Single and paired replacements in a nanobody against a Streptomyces YciI family protein

The target is a YciI family protein from Streptomyces; the sequence shown may be one domain of it. Residues are numbered sequentially along each chain.

Target sequence: MAKFMFLLYEDETPYIDGGDDYNNQMGKLHGEFVAANQPAVIDGHGLQLTSSACSVREGVVHNTPFAESPHPLGGYYLVEAPDMAAAVELAKRVPVVNGGVEVRPIETFEGGR

Starting nanobody, the first parent: DVQLVESGGGSVQAGGSLRLSCAASGRTSGIKAYAWFRQAPGKEREFVVAILLIFGYESYADSVKGRFTISVDNAKDTVYLQMNSLKPEDTAVYYCAANPGLRRGEEDMQYWGLGTQVTVSS

Both the complexes and the binding outcomes described here are computed from models of the nanobody with its target; none is measured.

1. Step 1 combines Y57F + L102V. In the parent, Tyr57 (CDR2) lies against target Gly31, Glu32 and Ala35. Leu102 (CDR3) contacts target Val34, Asp43 and Tyr77, and its backbone hydrogen-bonds to Gln38 and to the backbone of Ile42. Probably, Y57F + L102V leaves the binder binding the target far less tightly. The model does not settle on a placement for the variant, so its contacts cannot explain the loss or divide it between the two replacements. The parent is unchanged.

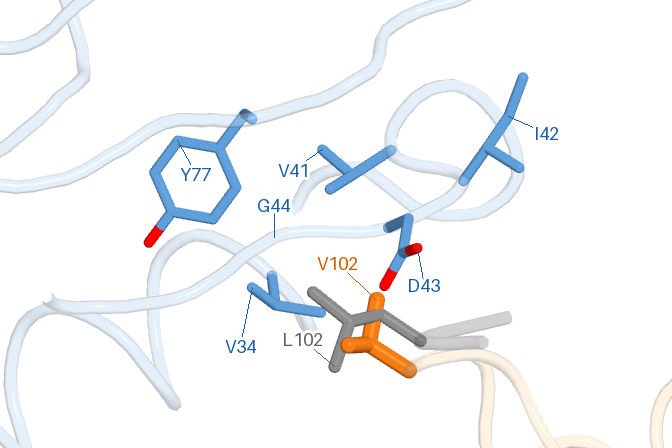
Close-up of L102V, with the old side chain in gray, the new one in orange and target residues, including Val34, Asp43 and Tyr77, in blue. Only one of the repeated predictions is pictured each time, with dashes for its possible hydrogen bonds; only those that persist from model to model count as bonds in the text.

2. Step 2 is I54M, in CDR2. Ile54 makes only slight contact with target Gly44. Relative to the running best, I54M makes the binder a better predicted binder of the target. Met54 now rests against target His45, on the same strand. The longer, flexible nonpolar side chain probably covers more of this surface than isoleucine does. The variant becomes the parent.

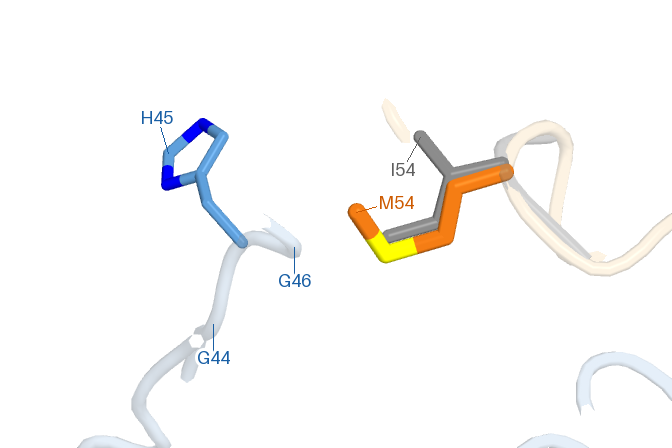
Close-up of I54M, with target residues Gly44, His45 and Gly46.

3. Step 3 is G105L, in CDR3. Gly105 has no steady contact with the target. For the binder in complex with the target, the G105L variant is predicted to be an affinity-reducing change. Leu105 only grazes target Pro39. The new side chain apparently gains too little there to repay its added bulk, though the contacts do not show where any cost arises. The parent stays as it was.

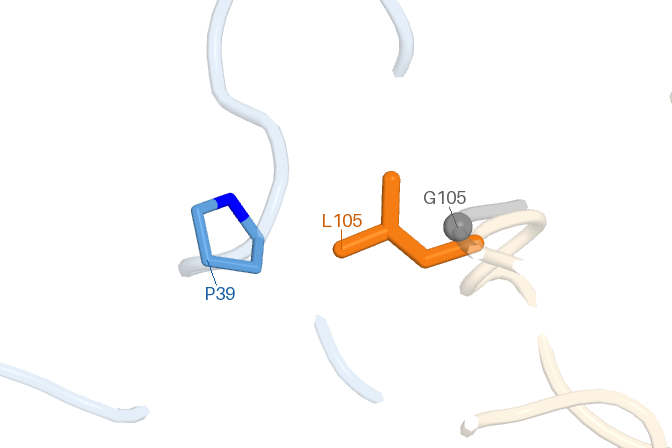
Close-up of G105L, with target residue Pro39.

4. Step 4 combines S59T + R103H. Ser59 (CDR2) lightly meets target Ala35. Arg103 (CDR3) does more: it forms a salt bridge with target Glu80, hydrogen-bonds to the backbone of Pro39 and lies against Pro39 and Ile42. Probably, S59T + R103H leaves the binder binding the target far less tightly. No reliable placement emerges for either new residue. Histidine is a weaker base than arginine and may hold Glu80 less well, but the pair does not isolate that effect. The parent is kept.

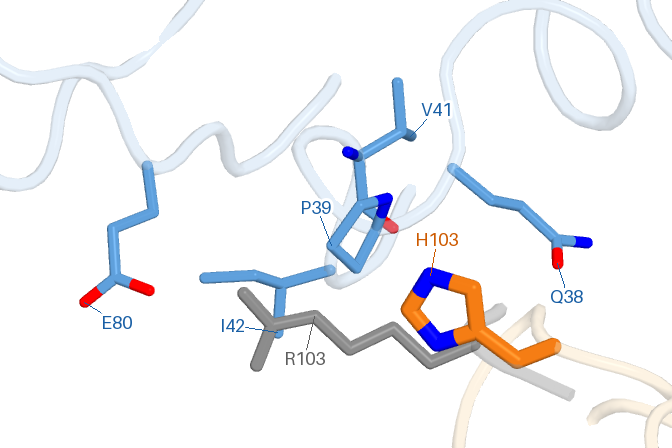
Close-up of R103H, with target residues Gln38, Pro39, Val41, Ile42 and Glu80.

5. Step 5 is G30L, in CDR1. Gly30 has no steady contact with the target. Relative to the running best, G30L makes the binder an equivalent predicted binder of the target. Leu30 also finds no steady contact, which fits a position lying outside the modeled interface. The replacement is not carried forward.

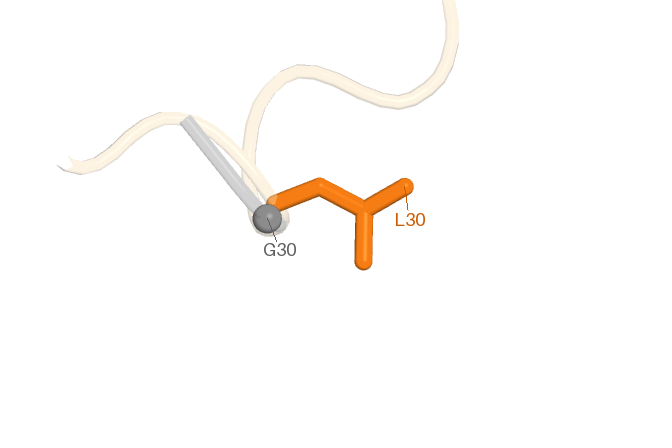
Close-up of G30L, where no target residue is close enough to be drawn.

6. Step 6 is S59H, this time changing Ser59 alone. The parent's serine has its light contact with target Ala35. For the binder in complex with the target, the S59H variant is predicted to be an affinity-reducing change. His59 holds no steady contact, while the binder's Arg104 moves against Ala35. A larger, polar ring probably has little to gain beside alanine's small nonpolar side chain. The parent does not change.

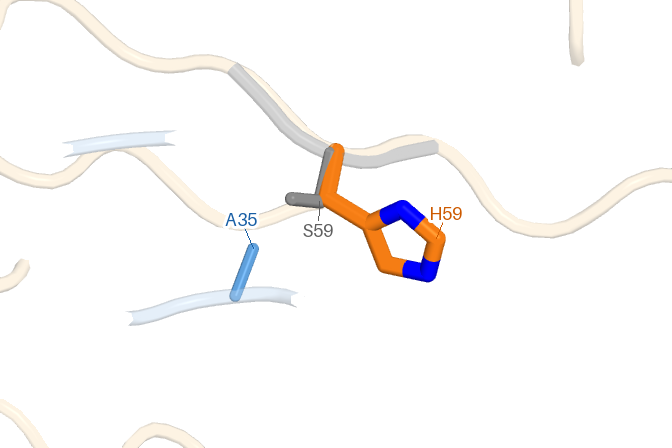
Close-up of S59H, with target residue Ala35.

7. Step 7 combines A33L + G105L, placing the replacement from step 3 in the same parent alongside a CDR1 change. Neither Ala33 nor Gly105 steadily contacts the target. Probably, A33L + G105L leaves the binder binding the target more tightly. Leu33 still makes no steady contact, but Leu105 now sits firmly against target Pro39, a nonpolar match. Arg104 gains a backbone hydrogen bond to Gln38, while Phe55 loses Val34. Since G105L alone is predicted to be worse, the benefit depends on A33L being present; how Leu33 contributes is not evident from the contacts. The pair enters the parent.

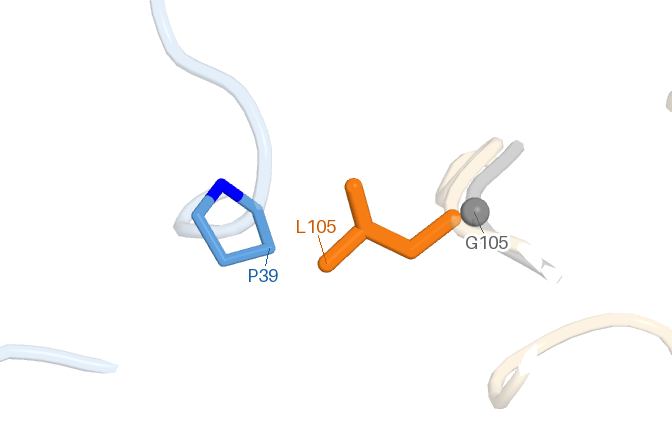
Close-up of G105L from the A33L + G105L variant, with target residue Pro39.

8. Step 8 combines Y57H + G101P. Tyr57 now reaches target Lys28 as well as Gly31, Glu32 and Ala35; Gly101 (CDR3) lightly meets Ile42 and Asp43. Relative to the running best, Y57H + G101P makes the binder a much poorer predicted binder of the target. The variant has no dependable modeled placement. Proline restricts the backbone, which may disturb CDR3, but the replacement of Tyr57 could equally be responsible. The parent is retained.

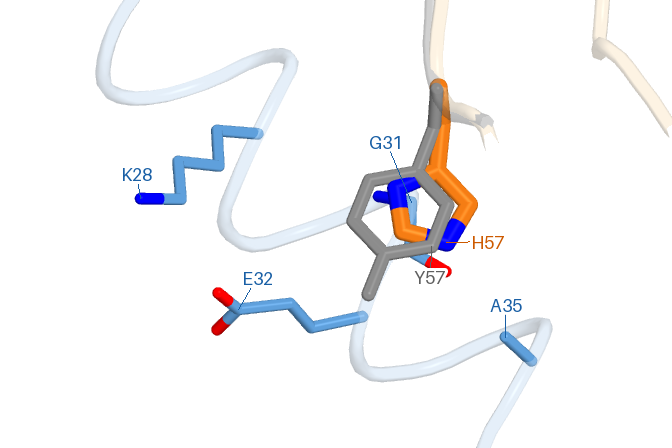
Close-up of Y57H laid onto the parent's pose, with target residues Lys28, Gly31, Glu32 and Ala35.

9. Step 9 combines G101A + L102F. Gly101 has its light contacts with target Ile42 and Asp43, and Leu102 its contacts with Val34, Asp43 and Tyr77 plus two backbone hydrogen bonds. For the binder in complex with the target, the G101A + L102F variant is predicted to be a strongly affinity-reducing change. Ala101 lies against Asp43. Phe102 keeps both hydrogen bonds, Val34 and Asp43 but loses Tyr77, and Tyr57 loses Lys28. The bulkier phenylalanine may fit this site less well than leucine, although G101A changes at the same time. The parent remains in place.

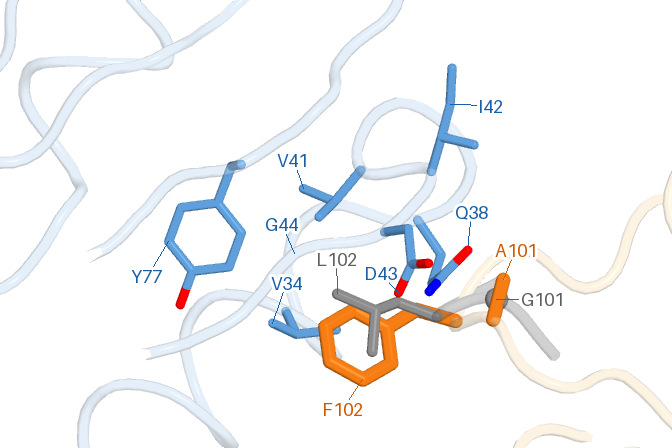
Close-up of G101A + L102F, with target residues including Val34, Gln38, Ile42, Asp43 and Tyr77.

10. Step 10 combines F55Q + Y57D, both in CDR2. Phe55 lies against target Gly27, His30, Gly31 and Tyr77; Tyr57 covers Lys28, Gly31, Glu32 and Ala35. Probably, F55Q + Y57D leaves the binder binding the target far less tightly. Gln55 contacts only Gly27 and Lys28, and Asp57 only Gly31, while Leu52 gains Ala35. The pair trades two aromatic surfaces for smaller polar ones, a likely cause of the loss, with the shares of each unresolved. The parent is not updated.

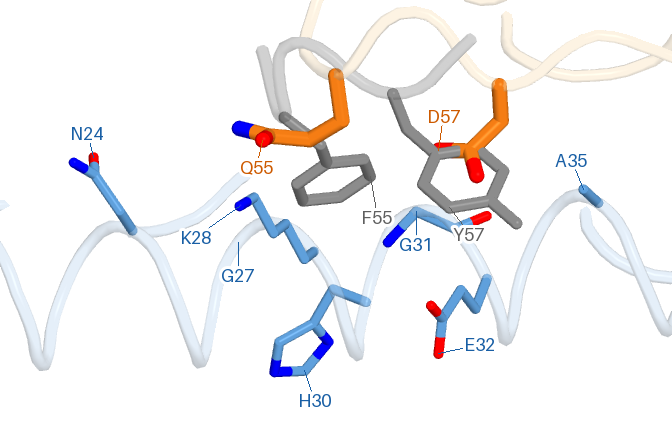
Close-up of F55Q + Y57D, with target residues including Gly27, Lys28, His30, Gly31 and Glu32.

11. Step 11 combines Y57R + L102V. Tyr57 and Leu102 have the same parental contacts as before: the helix from Lys28 to Ala35 for the first, and Val34, Asp43, Tyr77 and the backbone hydrogen bonds for the second. Relative to the running best, Y57R + L102V makes the binder a much poorer predicted binder of the target. The modeled position is again too uncertain to interpret. Arginine's positive charge could in principle suit target Glu32, but any such benefit does not rescue the pair. The parent carries on unaltered.

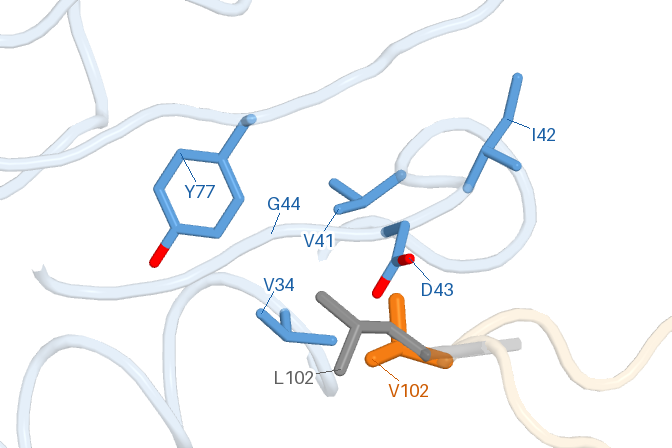
Close-up of L102V from the Y57R + L102V variant, with target residues including Val34, Ile42, Asp43 and Tyr77.

12. Step 12 combines L102T + R104L. Leu102 has the contacts already described; Arg104 lies against target Gln38 and hydrogen-bonds to it through its backbone. For the binder in complex with the target, the L102T + R104L variant is predicted to be a strongly affinity-reducing change. Leu104 keeps both Gln38 interactions. Thr102 keeps the backbone hydrogen bonds and adds side-chain ones to the backbone of Val41, Ile42 and Asp43, but loses Val34 and Tyr77; Met54 gains Gly44. The added polar bonds apparently do not repay the lost nonpolar contact. The parent stands.

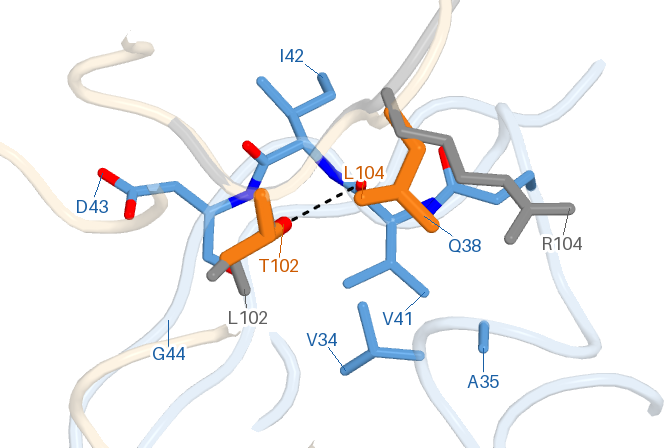
Close-up of L102T + R104L, with target residues including Val34, Gln38, Val41, Ile42 and Asp43.

13. Step 13 combines S29D + R104Y. Ser29 (CDR1) has no steady target contact, and Arg104 meets Gln38 as in the previous step. Probably, S29D + R104Y leaves the binder binding the target more tightly. Asp29 remains without steady contact. Tyr104 keeps the backbone hydrogen bond and the contact with Gln38 and adds Ala35, while Phe55 regains Val34. Tyrosine's aromatic ring plausibly suits this mixed polar and nonpolar patch, but a contribution from S29D cannot be excluded. Both replacements join the parent.

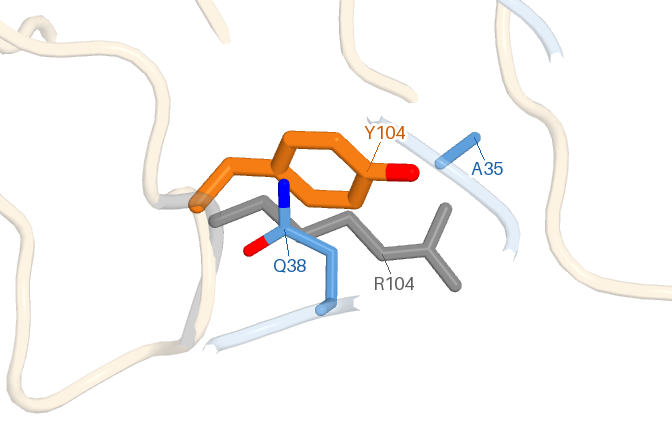
Close-up of R104Y, with target residues Ala35 and Gln38.

14. Step 14 is L52F, in CDR2. Leu52 lies against target Val34. Relative to the running best, L52F makes the binder an equivalent predicted binder of the target. Phe52 keeps Val34 and adds Ala35. Both side chains are nonpolar, which suits these residues, and the extra contact brings no clear predicted gain. The parent keeps Leu52.

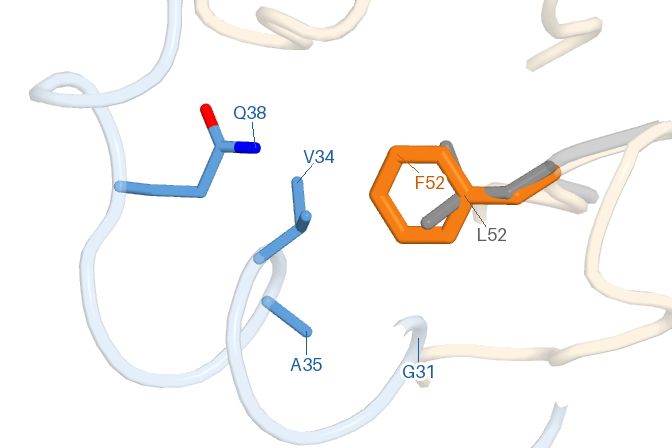
Close-up of L52F, with target residues Gly31, Val34, Ala35 and Gln38.

15. Step 15 combines Y57F + L102A. Tyr57 now contacts target Gly31 and Glu32, and Leu102 holds its usual place against Val34, Asp43 and Tyr77. For the binder in complex with the target, the Y57F + L102A variant is predicted to be a strongly affinity-reducing change. Phe57 keeps its contacts and adds Lys28. Ala102 keeps both backbone hydrogen bonds but none of the side-chain contacts. The small alanine probably leaves the nonpolar surface uncovered, though losing tyrosine's hydroxyl may also matter. The parent is preserved.

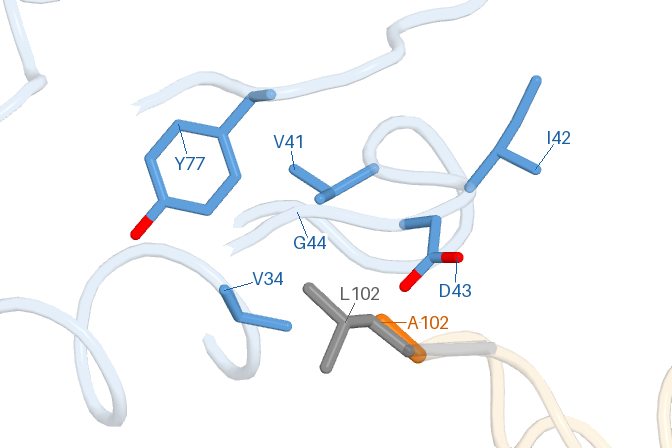
Close-up of L102A, with target residues including Val34, Ile42, Asp43 and Tyr77.

16. Step 16 combines G101Y + R103G. Gly101 lightly meets target Ile42 and Asp43; Arg103 provides the Glu80 salt bridge, the hydrogen bond to the Pro39 backbone and contact with Pro39 and Ile42. Probably, G101Y + R103G leaves the binder binding the target less tightly. Tyr101 settles against Ile42 and Asp43, but Gly103 only skims Gln38, Val41 and Ile42, and Met54 loses His45. Glycine has no charge to offer Glu80, a likely part of the loss. The parent is left intact.

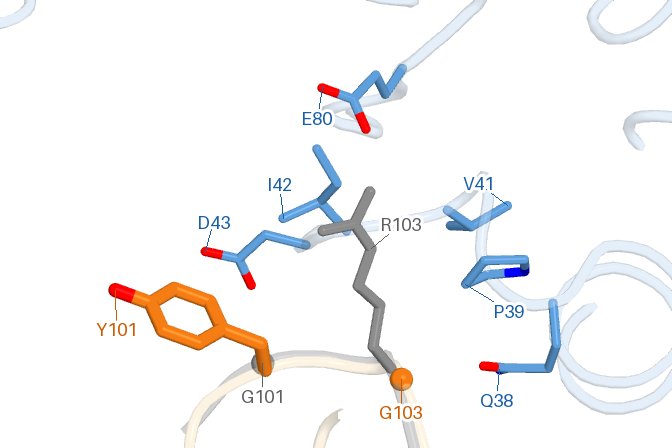
Close-up of G101Y + R103G, with target residues including Pro39, Ile42, Asp43 and Glu80.

17. Step 17 combines Y57D + L102Y. Tyr57 contacts target Gly31 and Glu32, and Leu102 has its established contacts. Relative to the running best, Y57D + L102Y makes the binder a much poorer predicted binder of the target. Tyr102 keeps all the leucine's interactions, adds Val41 and Gly44, and hydrogen-bonds to the Gly44 backbone through its side chain. Asp57 contacts Gly31 and Ala35. Elsewhere, Arg103 gains Val41, Met54 loses His45, and Phe55 loses Gly27 and Tyr77. Asp57's negative charge near Glu32 is a plausible penalty, but the pair does not isolate it. The parent is again retained.

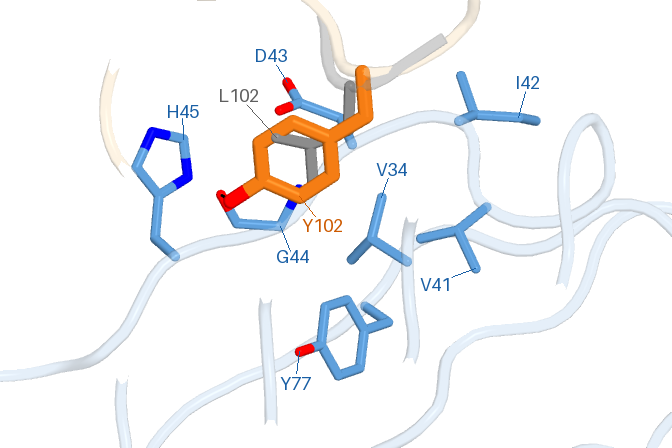
Close-up of L102Y, with target residues including Val34, Val41, Asp43, Gly44 and Tyr77.

The best design overall is the parent set at step 13. It carries S29D, A33L, I54M, R104Y and G105L, and is predicted to bind far better than the starting nanobody.

Final nanobody: DVQLVESGGGSVQAGGSLRLSCAASGRTDGIKLYAWFRQAPGKEREFVVAILLMFGYESYADSVKGRFTISVDNAKDTVYLQMNSLKPEDTAVYYCAANPGLRYLEEDMQYWGLGTQVTVSS

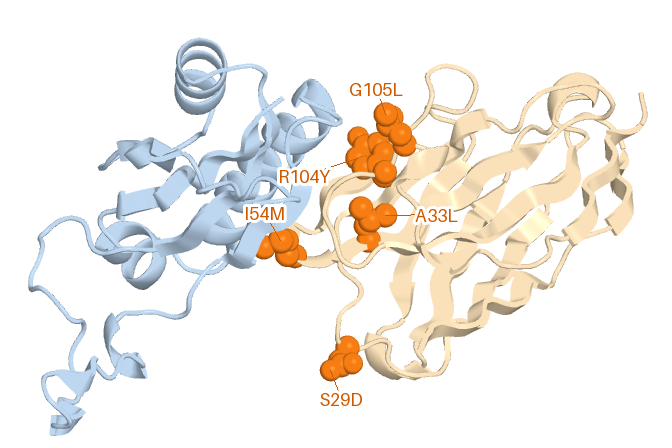
The whole final complex, with the target in pale blue, the binder in pale orange and the side chains that differ from the start as orange spheres.

What this target wants from a binder, as far as the predictions favor, is a nonpolar and aromatic surface flanked by positive charge. At position 102, leucine fills the site by Val34, Asp43 and Tyr77; valine, alanine, threonine, phenylalanine and tyrosine all appear in much poorer variants, always with a second replacement. Tyrosine at 57 is likewise favored over phenylalanine, histidine, arginine and aspartate, again only in pairs. Phenylalanine at 55 adds aromatic contact, and position 52 accepts leucine or phenylalanine.

Arginine at 103 suits Glu80, and both variants lacking it are predicted to be worse. Lysine at 32, never varied, forms a salt bridge with Asp43 and hydrogen-bonds to His45. Methionine at 54 is the one gain credited to a single replacement. Tyrosine at 104 looks favorable beside Ala35 and Gln38, though it is tested only with S29D. Leucine at 105 helps against Pro39 only alongside leucine at 33.

The predictions advise against shrinking or reshaping residue 102, placing a negative charge at 57 near Glu32, giving up the positive charge at 103, or putting histidine at 59. They also show that added contacts alone do not ensure a better predicted binder.